Side-chain changes in a nanobody against a GIY-YIG domain-containing protein

The target is a GIY-YIG domain-containing protein from Bacteroidota, possibly one domain of it: MEFIVYILFSESKNKFYIGYTSNLQERIIRHNQKSKGFTGNVKDWKVVYTQKHETKELAHKRELQIKSWKSRIKIKQLISKED

The starting nanobody, numbered sequentially along its chain: EVQLVESGGGVVQPGGSLRLSCAASGFTFRNYYMHWVRQAPGKGPEWVSSITPISGVTLYADSVKGRFTISRDNSKNTLYLQMNSLRPEDTALYYCARTLGITLEIFENGRGTDYSSQGTLVTVSS

Structure prediction before any mutation:
């Protein structure tokens, strides 16, 4: 089973969201549904980055690493370089 | 100029196999999310499969899971769709498309693409 670190971008919010999942398709649908939480207010979330990992633990570690940058510039560099 | 040129369509019996190719030029192929979309006669577009850049995460419509395999060769700028166990309901014009991300529109109706090819016809009949 593969685990996928992903980054979403919303143009309307001009914001990135970082997460991981074992089912990217379901997660994209869920993020764009109107629900509570950070992503639930808009329906324009677009996947702009993915990275496969062999384990949940590796994916979670990568997610936390990216979040720790607290930098839109570093996130944009990651998206353009790893794509 | 951006080009996507598909090939590999044809007539095949139920249970048969075909491999579709989509040759890309005029853009940096490895940076794009790639998709297969099909349109049966008299119907709207239907998303079939997607593959992400570089890492190669694959996504499939439920109707084709286990029978179709999407792949890409970034060194040849080519997208593939291996279609096995073909059924009459797979008969459609198949085309490839690119995006810089994945939105709900692609899953819901095969739309929201930056550029798409003209298509190659797959006919599954006895």

The structures and binding effects described here may be plausible, but all are computed and none is measured.

Q: What does p.Ser55Tyr do to the starting nanobody?

A: The variant is far less likely to bind, by the model. Binder Ser55 hydrogen-bonds to target Thr50 and, through its backbone, to target Lys52. With tyrosine, no reliable bound arrangement emerges, perhaps because the ring is too bulky here. The starting design remains the incumbent, the best so far.

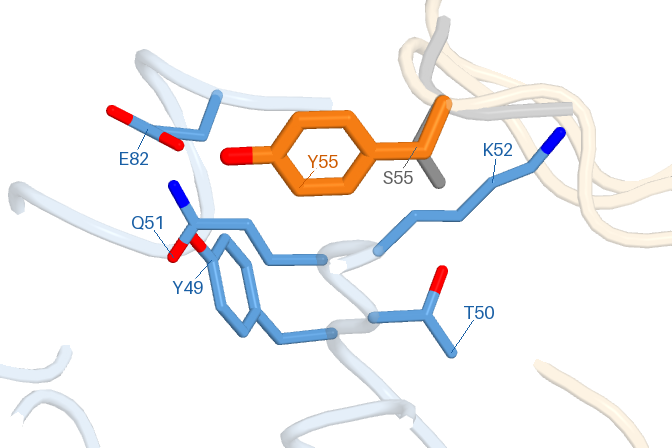
p.Ser55Tyr laid onto the earlier design's pose, with the old side chain gray, the new one orange and target residues, including Thr50 and Lys52, blue. Throughout, dashed lines are the polar contacts of just the one model drawn; the description keeps to bonds found in a majority of the models.

Q: How does p.Phe107His fare?

A: Predicted affinity is much lower, and the change is dropped. Binder Phe107 rests against Gln25 and Ile28 on a target helix, whereas the histidine variant cannot be placed with confidence. A more polar ring probably makes a poor partner for the hydrophobic isoleucine.

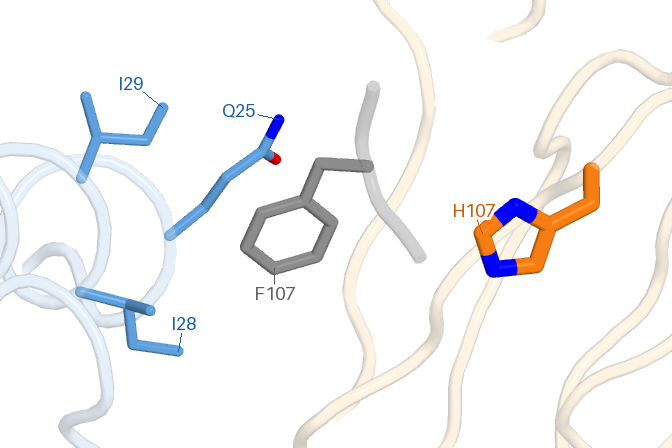
p.Phe107His laid onto the earlier pose, beside target Gln25, Ile28 and Ile29.

Q: What follows from p.Asn31Arg?

A: This is expected to be a stronger binder, and it becomes the incumbent. Binder Asn31 only grazes target Asp83, but arginine lies against Glu82 in the same target loop and forms a salt bridge with it. Its length and positive charge appear to suit this acidic tail.

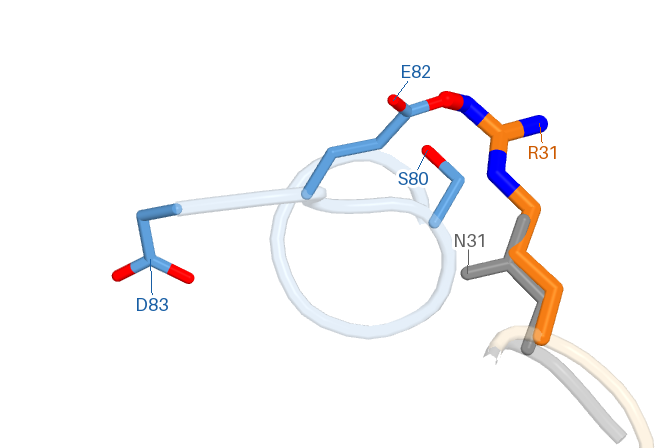
p.Asn31Arg with target Ser80, Glu82 and Asp83.

Q: And next door, p.Arg30Gln?

A: Predicted affinity is about the same, so Arg30 stays. Glutamine gives up the arginine's salt bridge to target Glu82 and finds no lasting partner. Binder Ile54 gains contact with that glutamate, which may offset the loss.

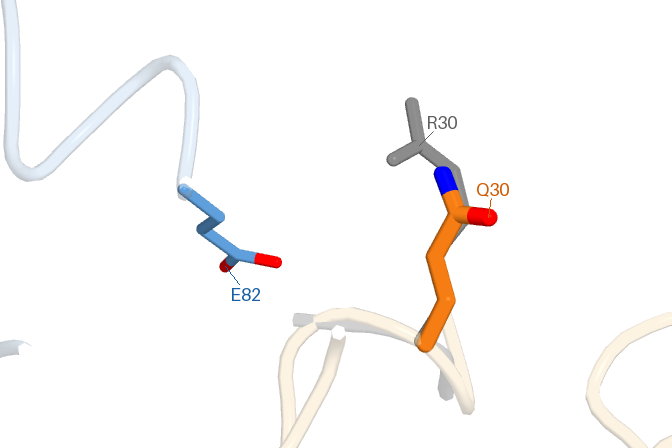
p.Arg30Gln with target Glu82.

Q: What happens with p.Ser55Phe/p.Gly101Gln?

A: By the model, binding is far less likely, and neither change is kept. In the incumbent, Ser55 sits against target Thr50, Gln51 and Lys52, while Gly101 skims target Lys46 and Val47. The variant has no dependable placement. A ring at 55 recalls the first round, though the glutamine could also contribute.

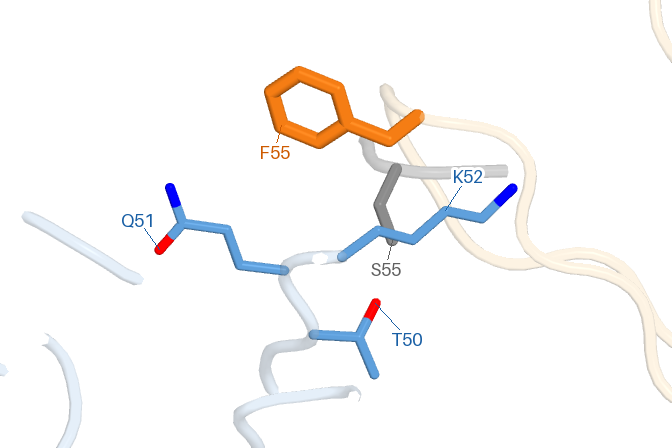
p.Ser55Phe laid onto the earlier pose, beside target Thr50, Gln51 and Lys52.

Q: How does p.Arg31Tyr/p.Ser55Thr compare?

A: It is expected to be a weaker binder, so the incumbent stands. Binder Tyr31 loses the salt bridge to target Glu82 and only brushes the loop. Binder Thr55 keeps the backbone bond to target Lys52 but lacks serine's bond to Thr50. Either loss could matter, despite a new backbone hydrogen bond from binder Tyr60 to target Gln25.

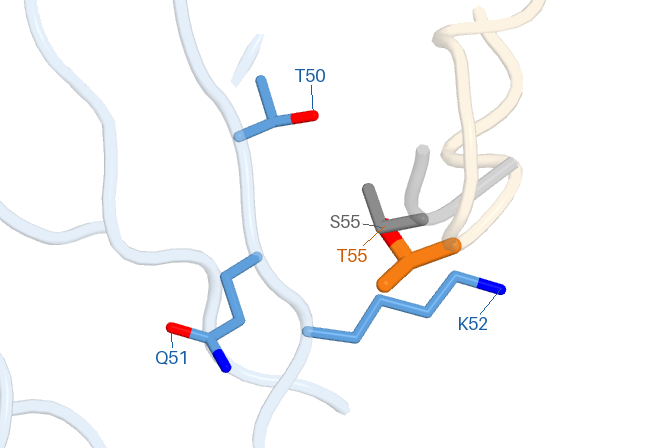
p.Ser55Thr with target Thr50, Gln51 and Lys52.

Q: What comes of p.Ser55Asp/p.Gly101Pro?

A: Predicted affinity is far lower, and the pair is set aside. The modelled complex is too uncertain to show what replaces the old contacts with the target's strands. Aspartate adds a charge, while proline restricts a backbone that glycine leaves flexible. This round alone cannot separate their effects.

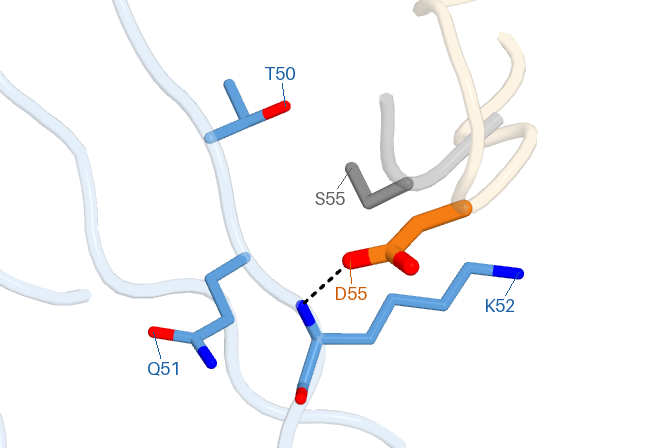
p.Ser55Asp with target Thr50, Gln51 and Lys52.

Q: What about p.Ser55Tyr/p.Ile102Gln?

A: The model makes this variant much less likely to bind, and it is discarded. Binder Ile102 lies against target Val47, and their backbones share a hydrogen bond. No trustworthy complex appears after the changes. Glutamine may suit that hydrophobic spot poorly, but Tyr55 is already damaging alone.

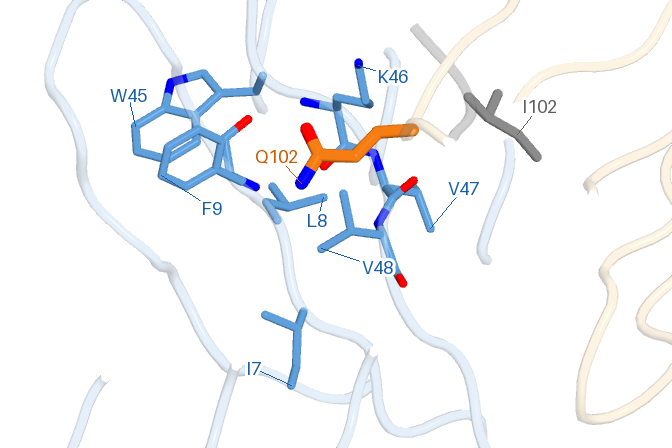
p.Ile102Gln laid onto the earlier pose, near target Trp45, Lys46, Val47 and Val48.

Q: What is the effect of p.Leu104Tyr?

A: Predicted affinity is essentially unchanged, and Leu104 stays. Both side chains lean on Ile29 and Asn32 of the target helix. There seems to be room for a ring, but it reaches no additional partner.

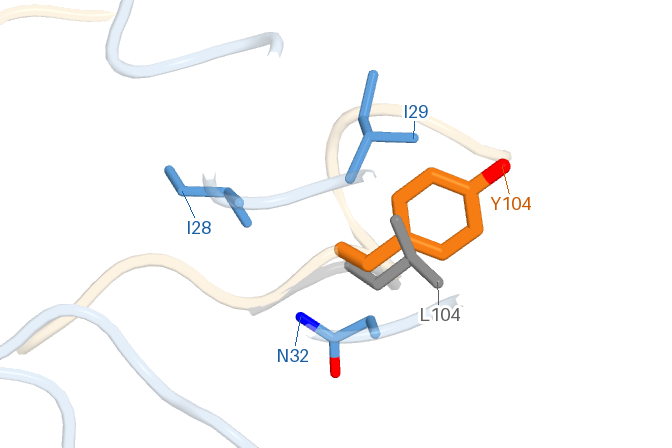
p.Leu104Tyr with target Ile28, Ile29 and Asn32.

Q: How does p.Ser55Asp do alone?

A: It is about as likely to bind, by the model, and is not adopted. Binder Asp55 keeps the backbone bond to target Lys52 and trades serine's bond to Thr50 for one to the Lys52 backbone. Binder Tyr33 loses its packing against target Val48, and binder Thr52 its bond to target Thr50. Since aspartate is tolerated, Pro101 is the likelier culprit in the earlier pairing.

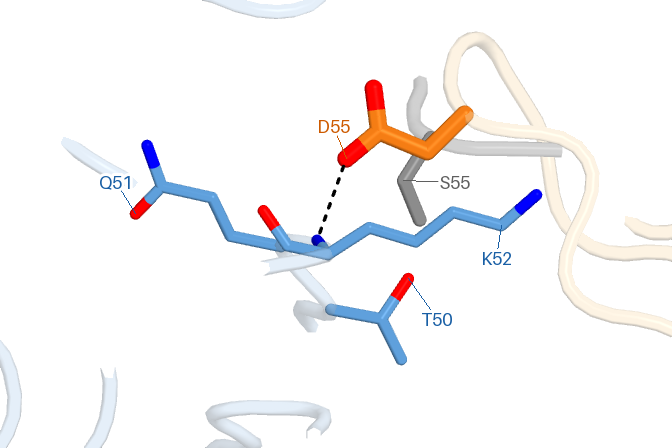
p.Ser55Asp beside target Thr50, Gln51 and Lys52.

Q: Where does p.Arg31Leu/p.Thr103Asn lead?

A: A weaker binder is expected, and the incumbent holds. Binder Leu31 cannot form arginine's salt bridge and scarcely reaches target Glu82. Binder Thr103 rests on target Lys46, whereas asparagine only grazes target Trp45. Both pairs that remove Arg31 fare worse, consistent with a useful charge there, though neither isolates it.

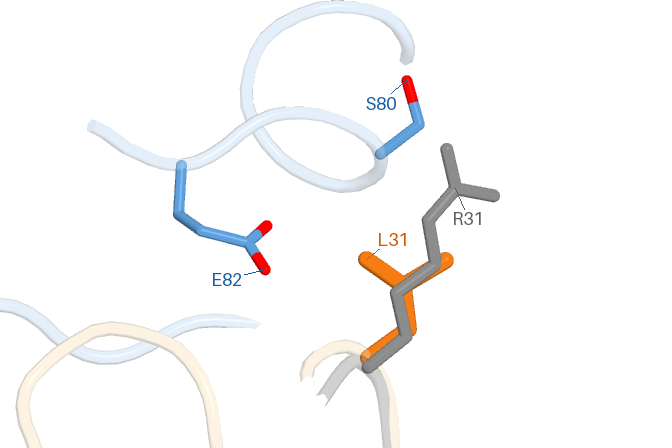
p.Arg31Leu with target Ser80 and Glu82.

Q: What does the model make of p.Phe107Trp?

A: It is expected to bind about equally well, so Phe107 is retained. Tryptophan keeps the contacts with target Gln25 and Ile28 and extends to Ile29. Covering more of the helix brings no evident benefit.

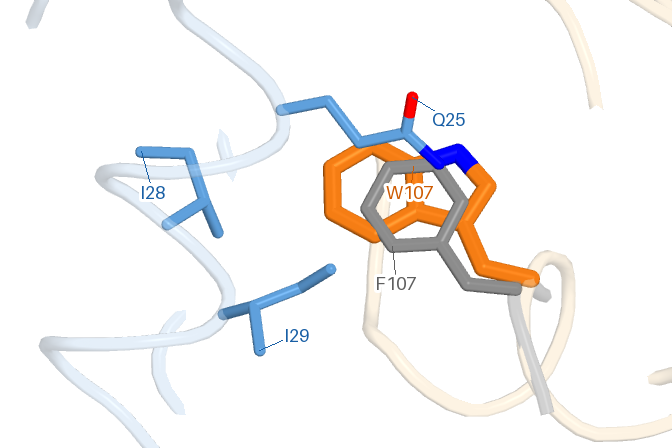
p.Phe107Trp with target Gln25, Ile28 and Ile29.

Q: How does p.Arg30Gln/p.Tyr33Trp turn out?

A: Predicted affinity is lower, and both changes are dropped. Binder Tyr33 hydrogen-bonds to the backbone of target Val48 and Tyr49, whereas tryptophan merely lies against target Val47 and Thr50. Binder Thr52 also loses its bond to Thr50. Gln30 again forfeits the salt bridge to target Glu82, which binder Ile54 now touches. That change is neutral alone, so losing tyrosine's bonds to the strand is the more probable cause.

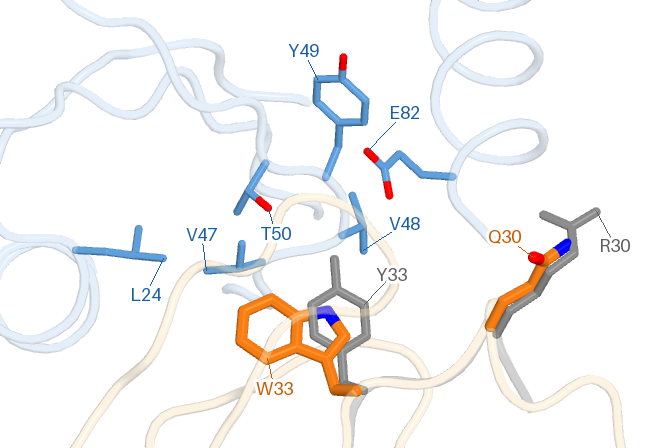
p.Arg30Gln/p.Tyr33Trp with target Val47, Val48, Tyr49, Thr50 and Glu82.

Q: What results from p.Ser55Asp/p.Thr103Ser?

A: The modelled likelihood of binding hardly moves, and the incumbent stays. Binder Asp55 again bonds to target Lys52 and not Thr50, while Ser103 has only faint contact with target Trp45 and Lys46. Binder Ile54 gains contact with target Glu82, and binder Tyr33 loses its packing against target Val48. The result matches Asp55 alone, suggesting that threonine's closer fit against Lys46 matters little.

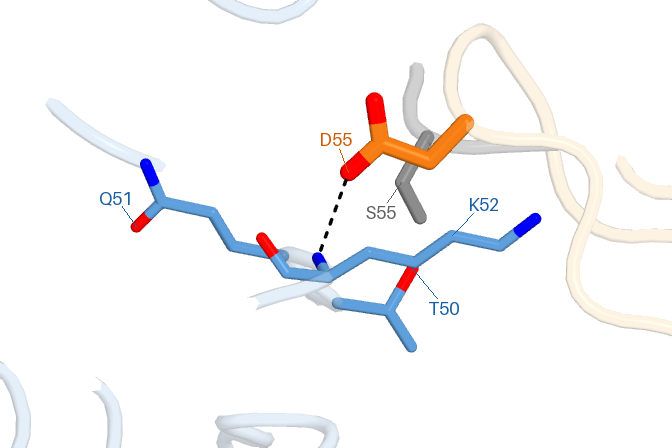
p.Ser55Asp near target Thr50, Gln51 and Lys52.

Q: And p.Phe107Leu?

A: Predicted affinity is higher, and Leu107 joins Arg31 in the incumbent. Leucine keeps phenylalanine's contact with target Ile28 but leaves target Gln25, which now hydrogen-bonds to the backbone of binder Tyr60. A compact hydrophobic side chain may let the surfaces settle together better than the large rings do, without histidine's polarity.

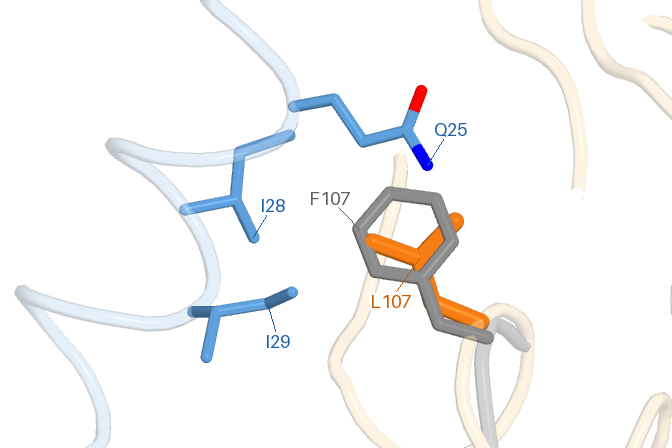
p.Phe107Leu with target Gln25, Ile28 and Ile29.

Q: What does p.Ile54Leu/p.Gly56Ala do?

A: The variant is less likely to bind, by the model, and is not kept. Binder Leu54 touches target Asp83 as well as isoleucine's partner, Glu82. However, binder positions 55 and 56 both lose their backbone bonds to target Lys52, and binder Thr52 loses its bond to target Thr50. Glycine may allow a loop shape that alanine disfavors, although neither change is tested alone.

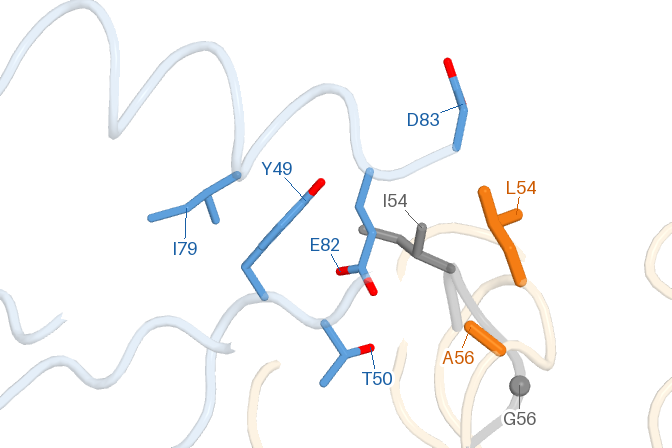
p.Ile54Leu/p.Gly56Ala with target Tyr49, Thr50, Glu82 and Asp83.

Q: How does p.Ile102Gly fare?

A: This is expected to be a far weaker binder, so Ile102 stays. In the incumbent it nestles against target Ile28 and Val47 and pairs with the Val47 backbone. The glycine variant finds no convincing position on the target. Removing the side chain probably sacrifices hydrophobic contact and loosens the backbone that makes the bond.

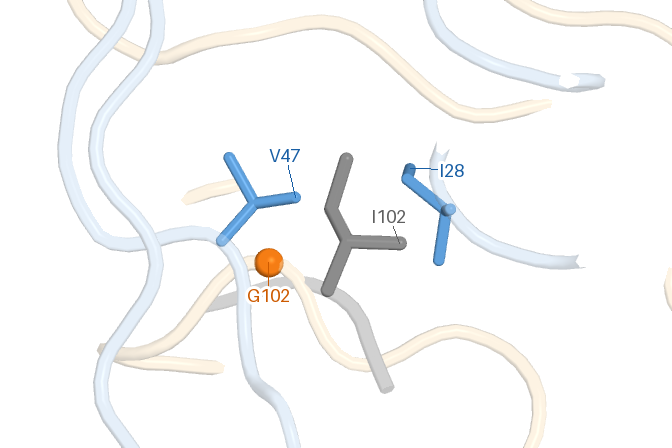
p.Ile102Gly laid onto the earlier pose, beside target Ile28 and Val47.

Q: What happens with p.Ile54Arg/p.Ser55Asp?

A: By the model, this variant is more likely to bind, and both changes enter the incumbent. Where binder Ile54 touches target Glu82, arginine lies along target Tyr49 and hydrogen-bonds to the backbone of target Lys81. Binder Asp55 gives up the bond to target Thr50, contacts Gln51 and adds a bond to the Lys52 backbone. Given aspartate's neutral showing alone, arginine's long stem and polar tip probably supply the gain.

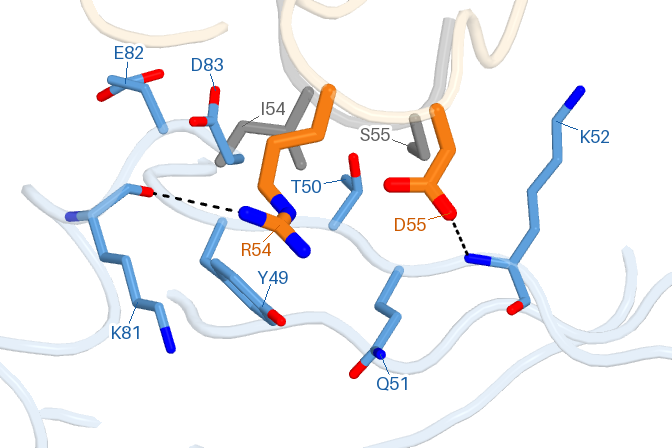
p.Ile54Arg/p.Ser55Asp with target Tyr49, Gln51, Lys52 and Lys81.

Q: What does p.Asp55Ser do alongside Arg54?

A: Predicted affinity is about level, and Asp55 remains. Serine regains its bond to target Thr50 and keeps its backbone bond to target Lys52, while aspartate's extra bond disappears, as does the one from binder Thr52 to Thr50. The two residues seem interchangeable, which supports crediting Arg54 for the previous round.

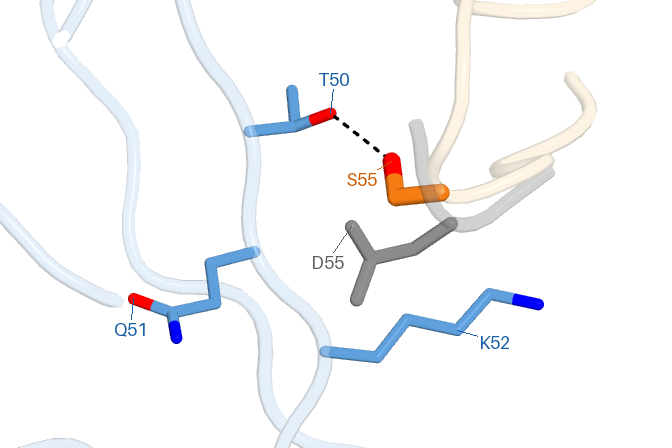
p.Asp55Ser with target Thr50, Gln51 and Lys52.

The best design overall carries p.Asn31Arg/p.Ile54Arg/p.Ser55Asp/p.Phe107Leu. It is expected to be a much stronger binder than the start, and its interface is predicted with moderate confidence.

Its sequence is: EVQLVESGGGVVQPGGSLRLSCAASGFTFRRYYMHWVRQAPGKGPEWVSSITPRDGVTLYADSVKGRFTISRDNSKNTLYLQMNSLRPEDTALYYCARTLGITLEILENGRGTDYSSQGTLVTVSS

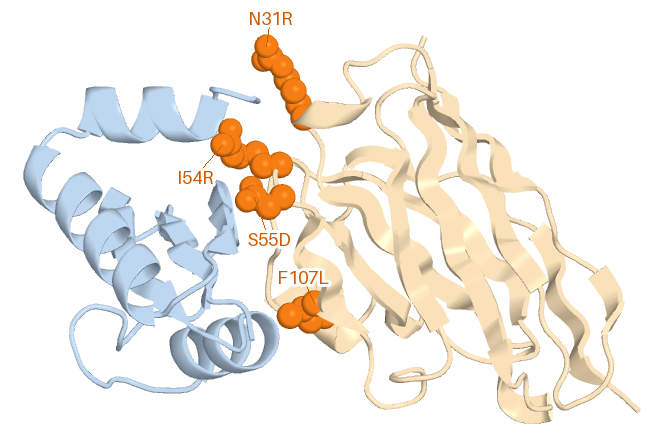
The final complex, with the target pale blue, the binder pale orange and the side chains that differ from the start as orange spheres.

The predictions favor a binder that hydrogen-bonds along the target's strand from Val47 to Lys52, using Tyr33, Thr52, serine or aspartate at 55, Gly56 and the backbone of Ile102. Against the target helix they favor hydrophobic side chains: isoleucine at 102, leucine or tyrosine at 104, and leucine ahead of phenylalanine or tryptophan at 107.

Near the target's acidic tail, they favor arginine at binder positions 31 and 54. The final contacts do not explain the benefit of Arg31, however, since the salt bridge there runs from binder Arg30 to target Asp83.

The clearest things to avoid in the binder, by the model, are tyrosine at 55, glycine at 102 and histidine at 107. Paired changes also argue, less directly, against tryptophan at 33, phenylalanine at 55, alanine at 56 and proline at 101.